Fitting an antibody to a bacterial phosphoesterase

The target phosphoesterase: MSDASLVIGLISDTHGQVRADVHRALGGVAFILHAGDVCGDEVLMELDLIAPTIAVRGNCDDPDHPRLVRAIERVERGVRIHVSHGHELGVPTVDRLLAAYDADVIVYGHTHRPLFARAGARLVVNPGAAGPRRFDIVPSVARLTIGAGGAVDVELVELSA

The starting antibody Fv: VH: QVQLVQSGSELKKPGASVKVSCKASEYLFRNSFINWVKQAPGQGFEWMGWIKTLTGSTTYAQGFTGRFVFSLDTSVSTAYLQISSLKAEDTATYYCANSGGKGFQYWGQGTTVTVSS VL: DVVMTQTPPSLPVNPGEPASISCRSSQSLLDYDGDTQLHWYLQKPGQSPQLLIYKASNRASGVPDRFSGSGSGTDFTLKISWVEAEDVGVYFCSQGLEIPATFGGGTKLEIK

Co-folded model of the target and the binder:
Amino acid sequence: MSDASLVIGLISDTHGQVRADVHRALGGVAFILHAGDVCGDEVLMELDLIAPTIAVRGNCDDPDHPRLVRAIERVERGVRIHVSHGHELGVPTVDRLLAAYDADVIVYGHTHRPLFARAGARLVVNPGAAGPRRFDIVPSVARLTIGAGGAVDVELVELSA
Amino acid sequence: QVQLVQSGSELKKPGASVKVSCKASEYLFRNSFINWVKQAPGQGFEWMGWIKTLTGSTTYAQGFTGRFVFSLDTSVSTAYLQISSLKAEDTATYYCANSGGKGFQYWGQGTTVTVSS
Amino acid sequence: DVVMTQTPPSLPVNPGEPASISCRSSQSLLDYDGDTQLHWYLQKPGQSPQLLIYKASNRASGVPDRFSGSGSGTDFTLKISWVEAEDVGVYFCSQGLEIPATFGGGTKLEIK
């Protein structure tokens, strides 16, 4: 089962906080992609306890941080994955993200608002903010599943605490 | 027109309980926050918290974490506010209001709870 | 908590004249979508509140053109270009960015 499917944890906008419920929500993922606004080394260290974590730089992050990159470009089971924070586009709309990046799955953050949008075979994903609670937003993460044939599915997981 | 309809006003004694209902249209109930807002006599508005209709997830404002309980009955698209151990200071009009990123779009008509000995 | 300061507390206006209500927040209300989470409500006598303006400048459905909202950051204004008798009531600003949601103290609009 697990060799037939690859599950990737998607998290964003932790703002210096890893909620305890993140350990449940991202349990069993192969690795974690953090879409920026990490806002502290302690976040990366705690996520590493769950799975190997790769993170992009957001607008609150130290531009010289050695573990943060501007963007992630990966190919997993033939699926091209792009991760960036989205603040580089000003207001990161689905149309702007699709125009800016040539990938099968585009993961971003910044807005704190979860979003899953399909454009043909392409998928745009914001896992939401996992950190501080804001009005009209429940903290969340996402689980990205890539099947053996490259089929892509995404699941939003809301955080209770 | 889409509406939030609340239960009728109540006169209660200190120490009693009250349960206010807020029936929403199925459209509003499908994916929104039902907020509860207190307006004491002669006062402004105080946000009490919300319940998310899709998941039942609750958030309470700090002054409303004890005697106040939000709940749902999804079979009848209804949210509830229960106040236990009523005090005189609970005398107010209580509103339900939906939200989802564009402020409190619709408000119930209000339920006045009067607590007197 | 975000503090909302609203002025004036009372606004007597002659029919047909313009009215202007000010709201100031203790912090910026700009969200990361680029929207300003400042909203205006009217509570007419004996009624529940109704939404007038959302996200600083957008009129809610059914609200007449004579109502407009403006401002950004921390300073916001509601304008009524021509006051009518039906506009009587208490106007409130509110922020919907942070928990808890918070409201201005209200402006009672009255016809002179």
């Amino acid at each position: 089962m697990s060799d037939a499917s690859l599950v990737i944890g998607l998290i964003s906008d932790t703002h210096g906080q890893v909620r305890a419920d993140v350990h449940r929500a991202l349990g069993g993922v192969a690795f974690i992609l953090h879409a920026g606004d990490v806002c502290g080394d302690e976040v990366l260290m705690e996520l590493d306890l769950i799975a190997p974590t790769i993170a992009v730089r957001g607008n609150c992050d130290d531009p010289d941080h050695p573990r943060l990159v501007r963007a992630i470009e990966r190919v997993e089971r033939g699926v091209r994955i792009h991760v960036s924070h989205g603040h580089e586009l000003g207001v990161p709309t689905v149309d702007r993200l699709l125009a800016a990046y040539d990938a099968d799955v585009i993961v971003y953050g910044h807005t704190h608002r979860p979003l899953f949008a399909r454009a043909g075979a392409r998928l745009v994903v914001n896992p939401g903010a996992a950190g501080p609670r804001r009005f009209d937003i429940v903290p969340s993460v996402a689980r990205l599943t890539i099947g053996a044939g490259g089929a892509v599915d995404v699941e939003l997981v809301e955080l209770s605490a | 027109q889409v509406q939030l309809v609340q239960s009728g006003s109540e006169l209660k004694k200190p120490g009693a309980s009250v349960k206010v209902s807020c029936k929403a249209s199925e459209y509003l109930f499908r994916n929104s926050f039902i907020n509860w807002v207190k307006q004491a006599p002669g006062q402004g508005f105080e946000w009490m918290g919300w319940i998310k209709t899709l998941t039942g997830s609750t958030t309470y404002a700090q002054g409303f974490t004890g005697r106040f309980v939000f709940s749902l009955d999804t079979s009848v698209s209804t949210a509830y506010l229960q106040i236990s151990s009523l005090k005189a200071e609970d005398t107010a009009t209580y509103y339900c209001a939906n939200s989802g990123g564009k402020g409190f779009q619709y408000w119930g008509q209000g339920t006045t709870v009067t607590v007197s000995s | 908590d975000v503090v909302m300061t609203q002025t004036p507390p009372s606004l007597p206006v002659n029919p047909g004249e313009p009215a202007s209500i000010s709201c100031r927040s203790s912090q910026s209300l700009l969200d990361y979508d680029g929207d300003t989470q400042l909203h205006w409500y009217l509570q007419k006598p004996g009624q529940s509140p109704q939404l007038l303006i959302y996200k600083a400048s957008n009129r809610a459905s059914g609200v007449p053109d004579r109502f407009s909202g403006s401002g950004s950051g921390t300073d916001f204004t509601l304008k009524i270009s021509w006051v009518e008798a039906e506009d009587v009531g208490v106007y409130f600003c509110s922020q919907g960015l942070e928990i808890p949601a918070t409201f201005g103290g209200g402006t009672k609009l009255e016809i002179k």

The site centered on a target loop running from R133 to V138, flanked by H110 through R113 and by E158 on a strand. Both antibody chains surrounded target F135, while the heavy chain hydrogen-bonded to neighboring D136. Numbering is sequential along each chain. All structures and outcomes here are a model's predictions, plausible but never checked by experiment.

1. With heavy F33K in CDR-H1 and heavy F104W in CDR-H3, predicted affinity was far lower. The phenylalanines had rested against target D136 and V138, and against F135, respectively. The variant could not be placed reliably, but burying a charge or crowding F135 may have been costly.

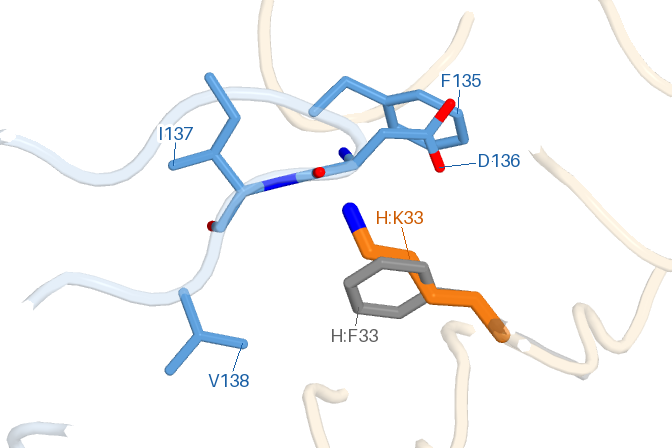
Heavy F33K overlaid on the earlier pose near target F135 through V138, with the old side chain gray, the new one orange and target residues blue. The close-ups each come from a single predicted structure, whose polar contacts are dashed; some don't hold up in repeat predictions, and the text doesn't count them.

2. Light Q37Y in CDR-L1 and light E98Y in CDR-L3 outperformed the start in silico, giving a new working design. Both original residues had only grazed the target. Light Y37 now hydrogen-bonded to and lay against target R113, while light Y98 met R134. Aromatic rings suit arginine's flat, charged end, which may have offset light Y32 losing target T111 and H112.

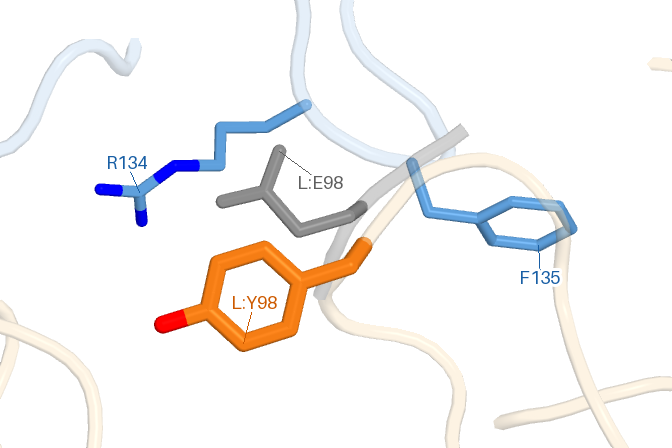
Light E98Y beside target R134 and F135.

3. Heavy G100L in CDR-H3, light G34P in CDR-L1 and light G96A in CDR-L3 together underperformed badly in silico. The glycines had brushed target D136, V91 and F135, respectively, and no dependable pose emerged without them. Glycine permits tight turns, so loop strain is one possibility.

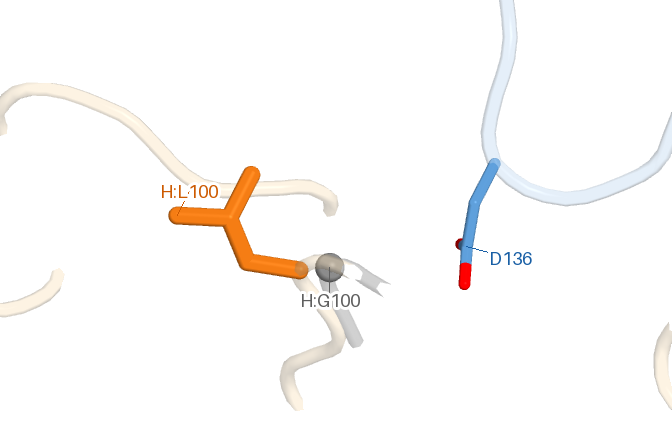
Heavy G100L near target D136, superimposed on the earlier pose.

4. A variant with heavy K52F and L54F in CDR-H2, plus light L97F, was predicted to bind more tightly and became the working design. Heavy position 52 traded a salt bridge with target E158 for packing on P114 and V138. Heavy position 54, previously without a steady partner, reached target F116 and L156. Light F97 kept the backbone hydrogen bond to target F135 and added contact with R134.

The pose shifted too: heavy T55 picked up target E158 and heavy N31 bonded to R113, which light D31 and D33 released. Covering the nonpolar patch plausibly helped, though no substitution can be credited alone.

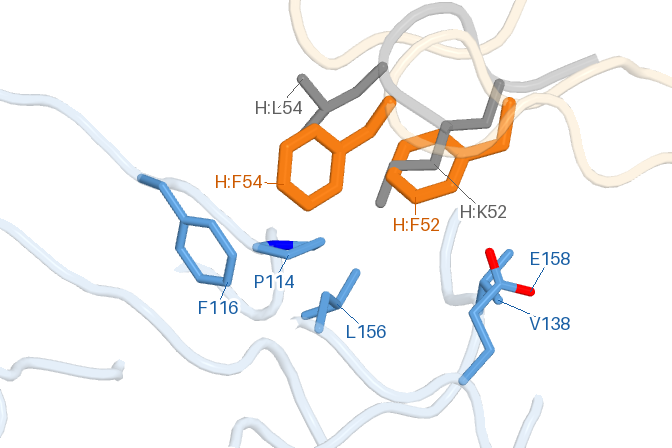
Heavy K52F and L54F among target P114, F116, V138, L156 and E158, with the old binder laid onto the new pose.

5. Predicted affinity was much lower with heavy F33L, heavy F52I and light Y32H. The heavy rings had covered target P114 and D136 through V138, while light Y32, in CDR-L1, touched H15. The new pose was uncertain, but smaller side chains may have left gaps around target V138.

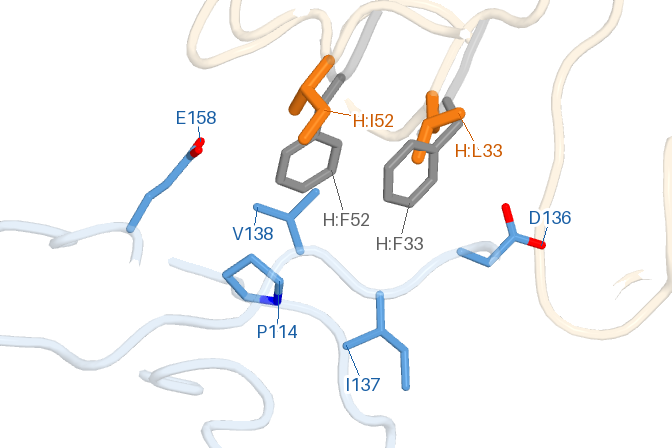
Heavy F52I and F33L on the earlier pose, with target P114, D136, I137, V138 and E158.

6. Light G96L, I99Y and A101W, all in CDR-L3, were predicted to make binding far weaker. Light I99 had lain along target R133 through F135, and light A101 against F135, with light G96 just in reach. No trustworthy pose resulted, perhaps because the pocket could not hold so much added bulk.

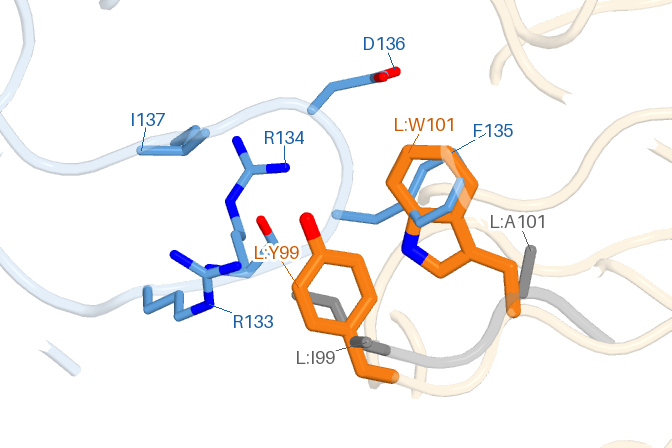
Light I99Y and A101W set into the earlier pose beside target R133 through I137.

7. Combining heavy N35D in CDR-H1, S57G in CDR-H2 and S99A in CDR-H3 underperformed by a wide margin in silico. The serines had hydrogen-bonded to target E158 and D136, respectively, and heavy N35 had skimmed F135. The variant had no settled pose. Removing hydroxyls that serve carboxylates, while adding a negative charge, could explain the loss.

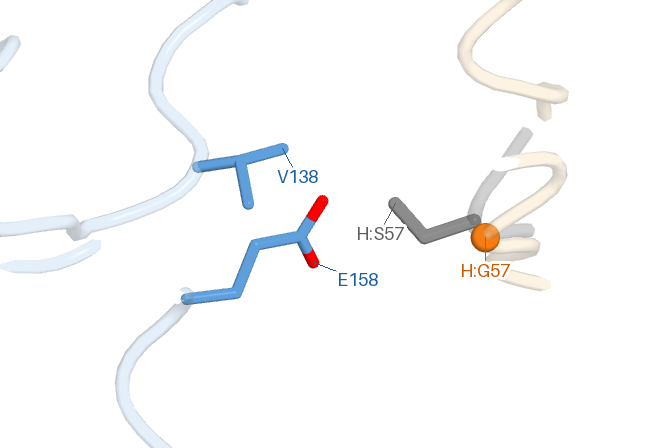
Heavy S57G overlaid on the earlier pose near target V138 and E158.

8. Heavy G100M with light Y32D and D33S was predicted to bind much more weakly. Heavy M100 made a backbone hydrogen bond to target R113, but heavy N31 lost its own. Light D32 hydrogen-bonded to target H15 where a ring had packed, and light S33 ended an unfavorable approach between like charges at target D37. These modest changes do not clearly explain so large a drop.

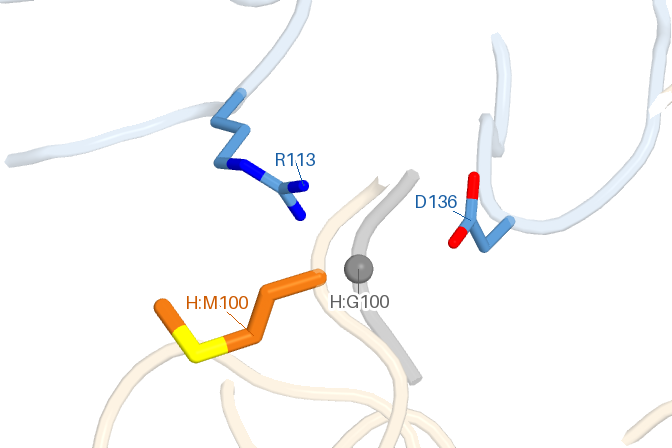
Heavy G100M next to target R113 and D136.

9. Reverting two light residues, through Y37Q and F97L, left predicted affinity far lower. In the working design both rings leaned on target R134, with light Y37 also hydrogen-bonding to it. Without them the pose became unreliable, suggesting that at least one supported the shifted arrangement.

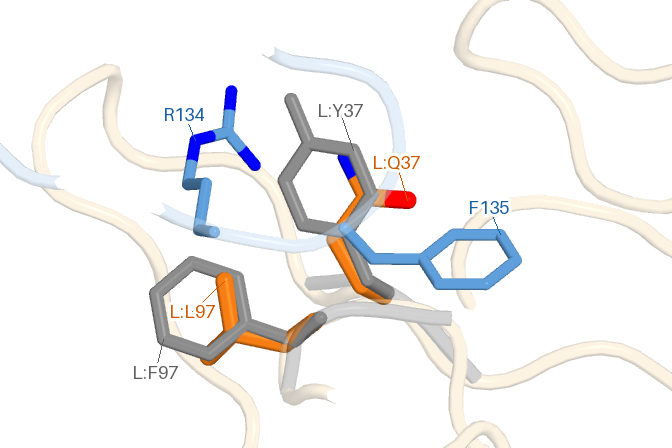
Light F97L and Y37Q with target R134 and F135.

10. Heavy F52W and S57H, together with light D31E, underperformed in silico. Heavy W52 reached the same target residues as phenylalanine, P114 and V138. Heavy H57 swapped a hydrogen bond to target E158 for packing on it and V138. Light E31 lost the salt bridge to target R134, though light D33 took it over. The shorter polar side chains may have fitted better.

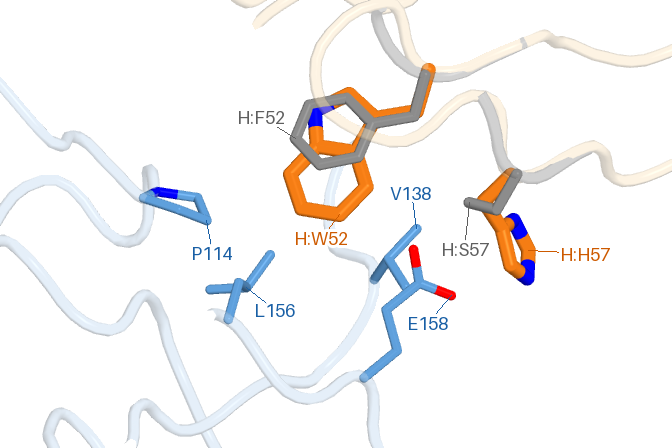
Heavy F52W and S57H facing target P114, V138, L156 and E158.

11. Predicted affinity was higher with heavy F29L, light Y32F and light G96S, and this became the working design. Light F32, lacking tyrosine's hydroxyl, touched target H112 as well as H15. Light S96 packed against target F135, which glycine had scarcely reached, and heavy N31 gained a hydrogen bond to the backbone of target P114. Heavy position 29, in CDR-H1, made no steady contact either way. A closer fit seems the likely shared benefit.

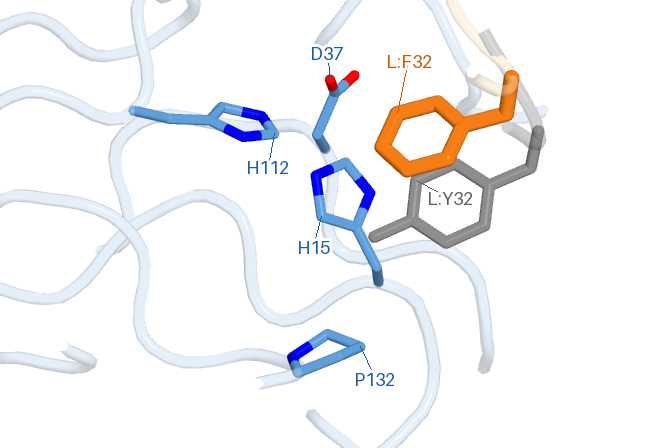
Light Y32F amid target H15, D37, H112 and P132.

12. The combination of heavy N35L, S57T and F104L was predicted to bind far more weakly. Heavy F104 had pressed on target F135, with heavy N35 at its edge, and heavy S57 had bonded to target E158. No convincing pose was found. Threonine keeps a hydroxyl, so disturbing the F135 pocket is a tempting but unproven explanation.

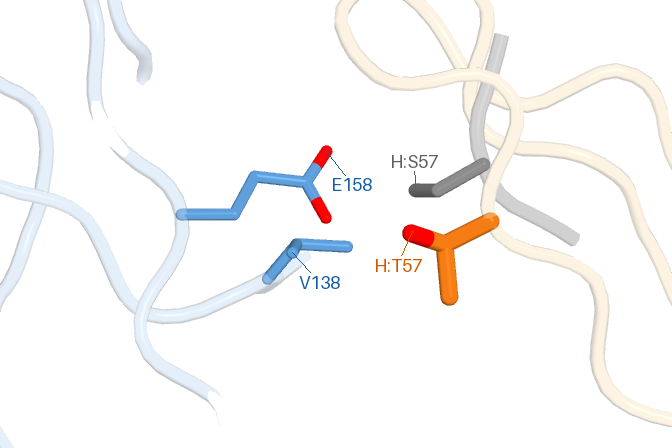
Heavy S57T near target V138 and E158, shown on the earlier pose.

13. Heavy S99F and G100K underperformed severely in silico. The serine had hydrogen-bonded to target D136, and the glycine's backbone to R113. The variant's placement was unclear, but phenylalanine cannot replace that hydroxyl, and lysine might have been repelled by the arginine.

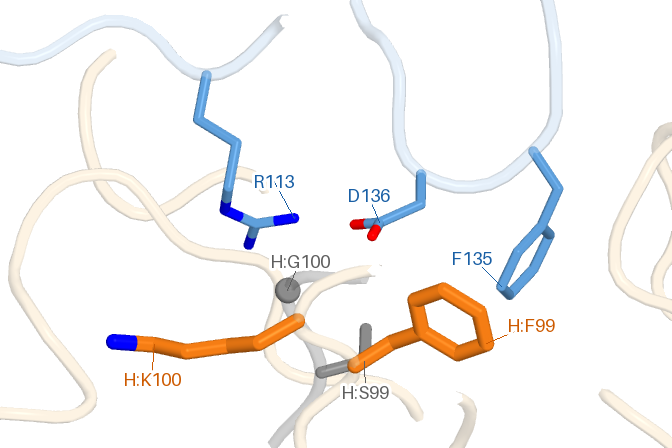
Heavy S99F and G100K superimposed on the earlier pose beside target R113, F135 and D136.

14. Heavy N31Y in CDR-H1, paired with light F97W, gave lower predicted affinity. The asparagine's hydrogen bonds to target R113 and P114 gave way to packing on P114 and L115 and a bond to the F116 backbone. Light W97 kept phenylalanine's contacts, but light D31 lost its salt bridge to target R134. The extra aromatic surface apparently did not repay the lost polar contacts.

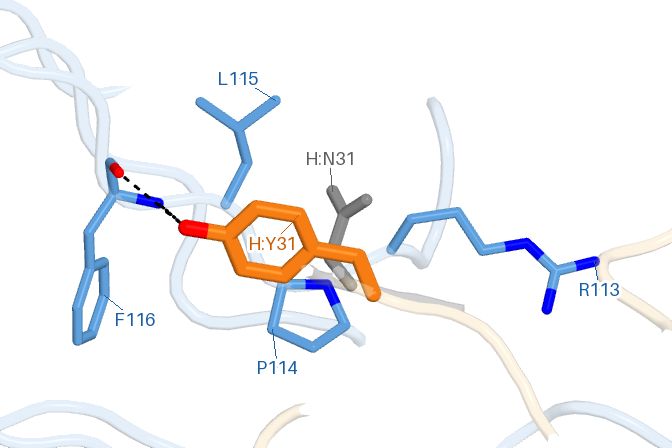
Heavy N31Y alongside target R113, P114, L115 and F116.

15. Heavy G100N and Q105E, both in CDR-H3, left predicted affinity about the same, and the working design stood. Heavy N100 retained the backbone hydrogen bond to target R113, heavy position 105 still had no steady partner, and light I99 lost contact with target R133. Glycine was therefore not indispensable at heavy position 100.

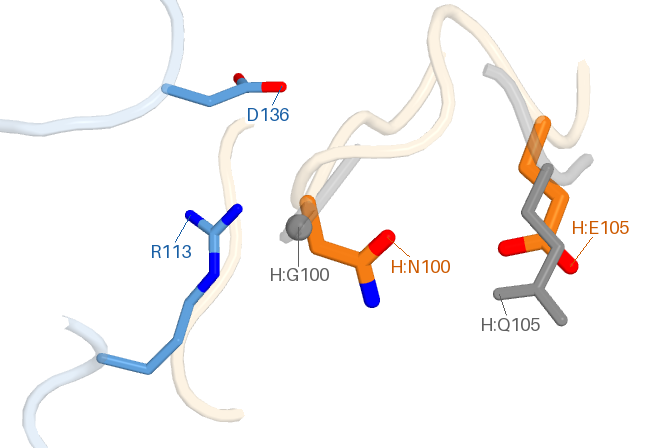
Heavy G100N and Q105E with target R113 and D136.

The best design came from trial 11 and was predicted to bind far more tightly than the start. It carried heavy F29L, K52F and L54F, and light Y32F, Q37Y, G96S, L97F and E98Y.

Its sequence: VH: QVQLVQSGSELKKPGASVKVSCKASEYLLRNSFINWVKQAPGQGFEWMGWIFTFTGSTTYAQGFTGRFVFSLDTSVSTAYLQISSLKAEDTATYYCANSGGKGFQYWGQGTTVTVSS VL: DVVMTQTPPSLPVNPGEPASISCRSSQSLLDFDGDTYLHWYLQKPGQSPQLLIYKASNRASGVPDRFSGSGSGTDFTLKISWVEAEDVGVYFCSQSFYIPATFGGGTKLEIK

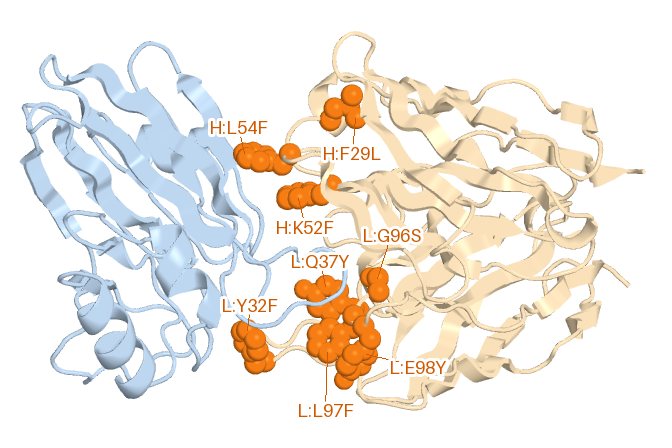
The final complex, with the target pale blue, the binder pale orange and side chains that differ from the start as orange spheres.

The predictions favored a snug enclosure for target F135: aromatic heavy W47, W50 and F104, opposite compact light S96, I99 and A101. They also favored phenylalanines at heavy 33, 52 and 54, spanning target P114, F116, V138 and L156, and at light 32, against target H15 and H112. Target R134 was well served by light F97's ring and light D31's charge.

Around these, the predictions preferred small hydrogen-bonding side chains: heavy S99 for target D136, heavy T55 and S57 for E158, and heavy N31 near R113 and P114. Heavy position 100 accepted glycine or asparagine. Since substitutions always came in groups, the cautions are tentative: avoid crowding F135, stripping rings from the interface or removing the hydroxyls that meet the target's acidic residues.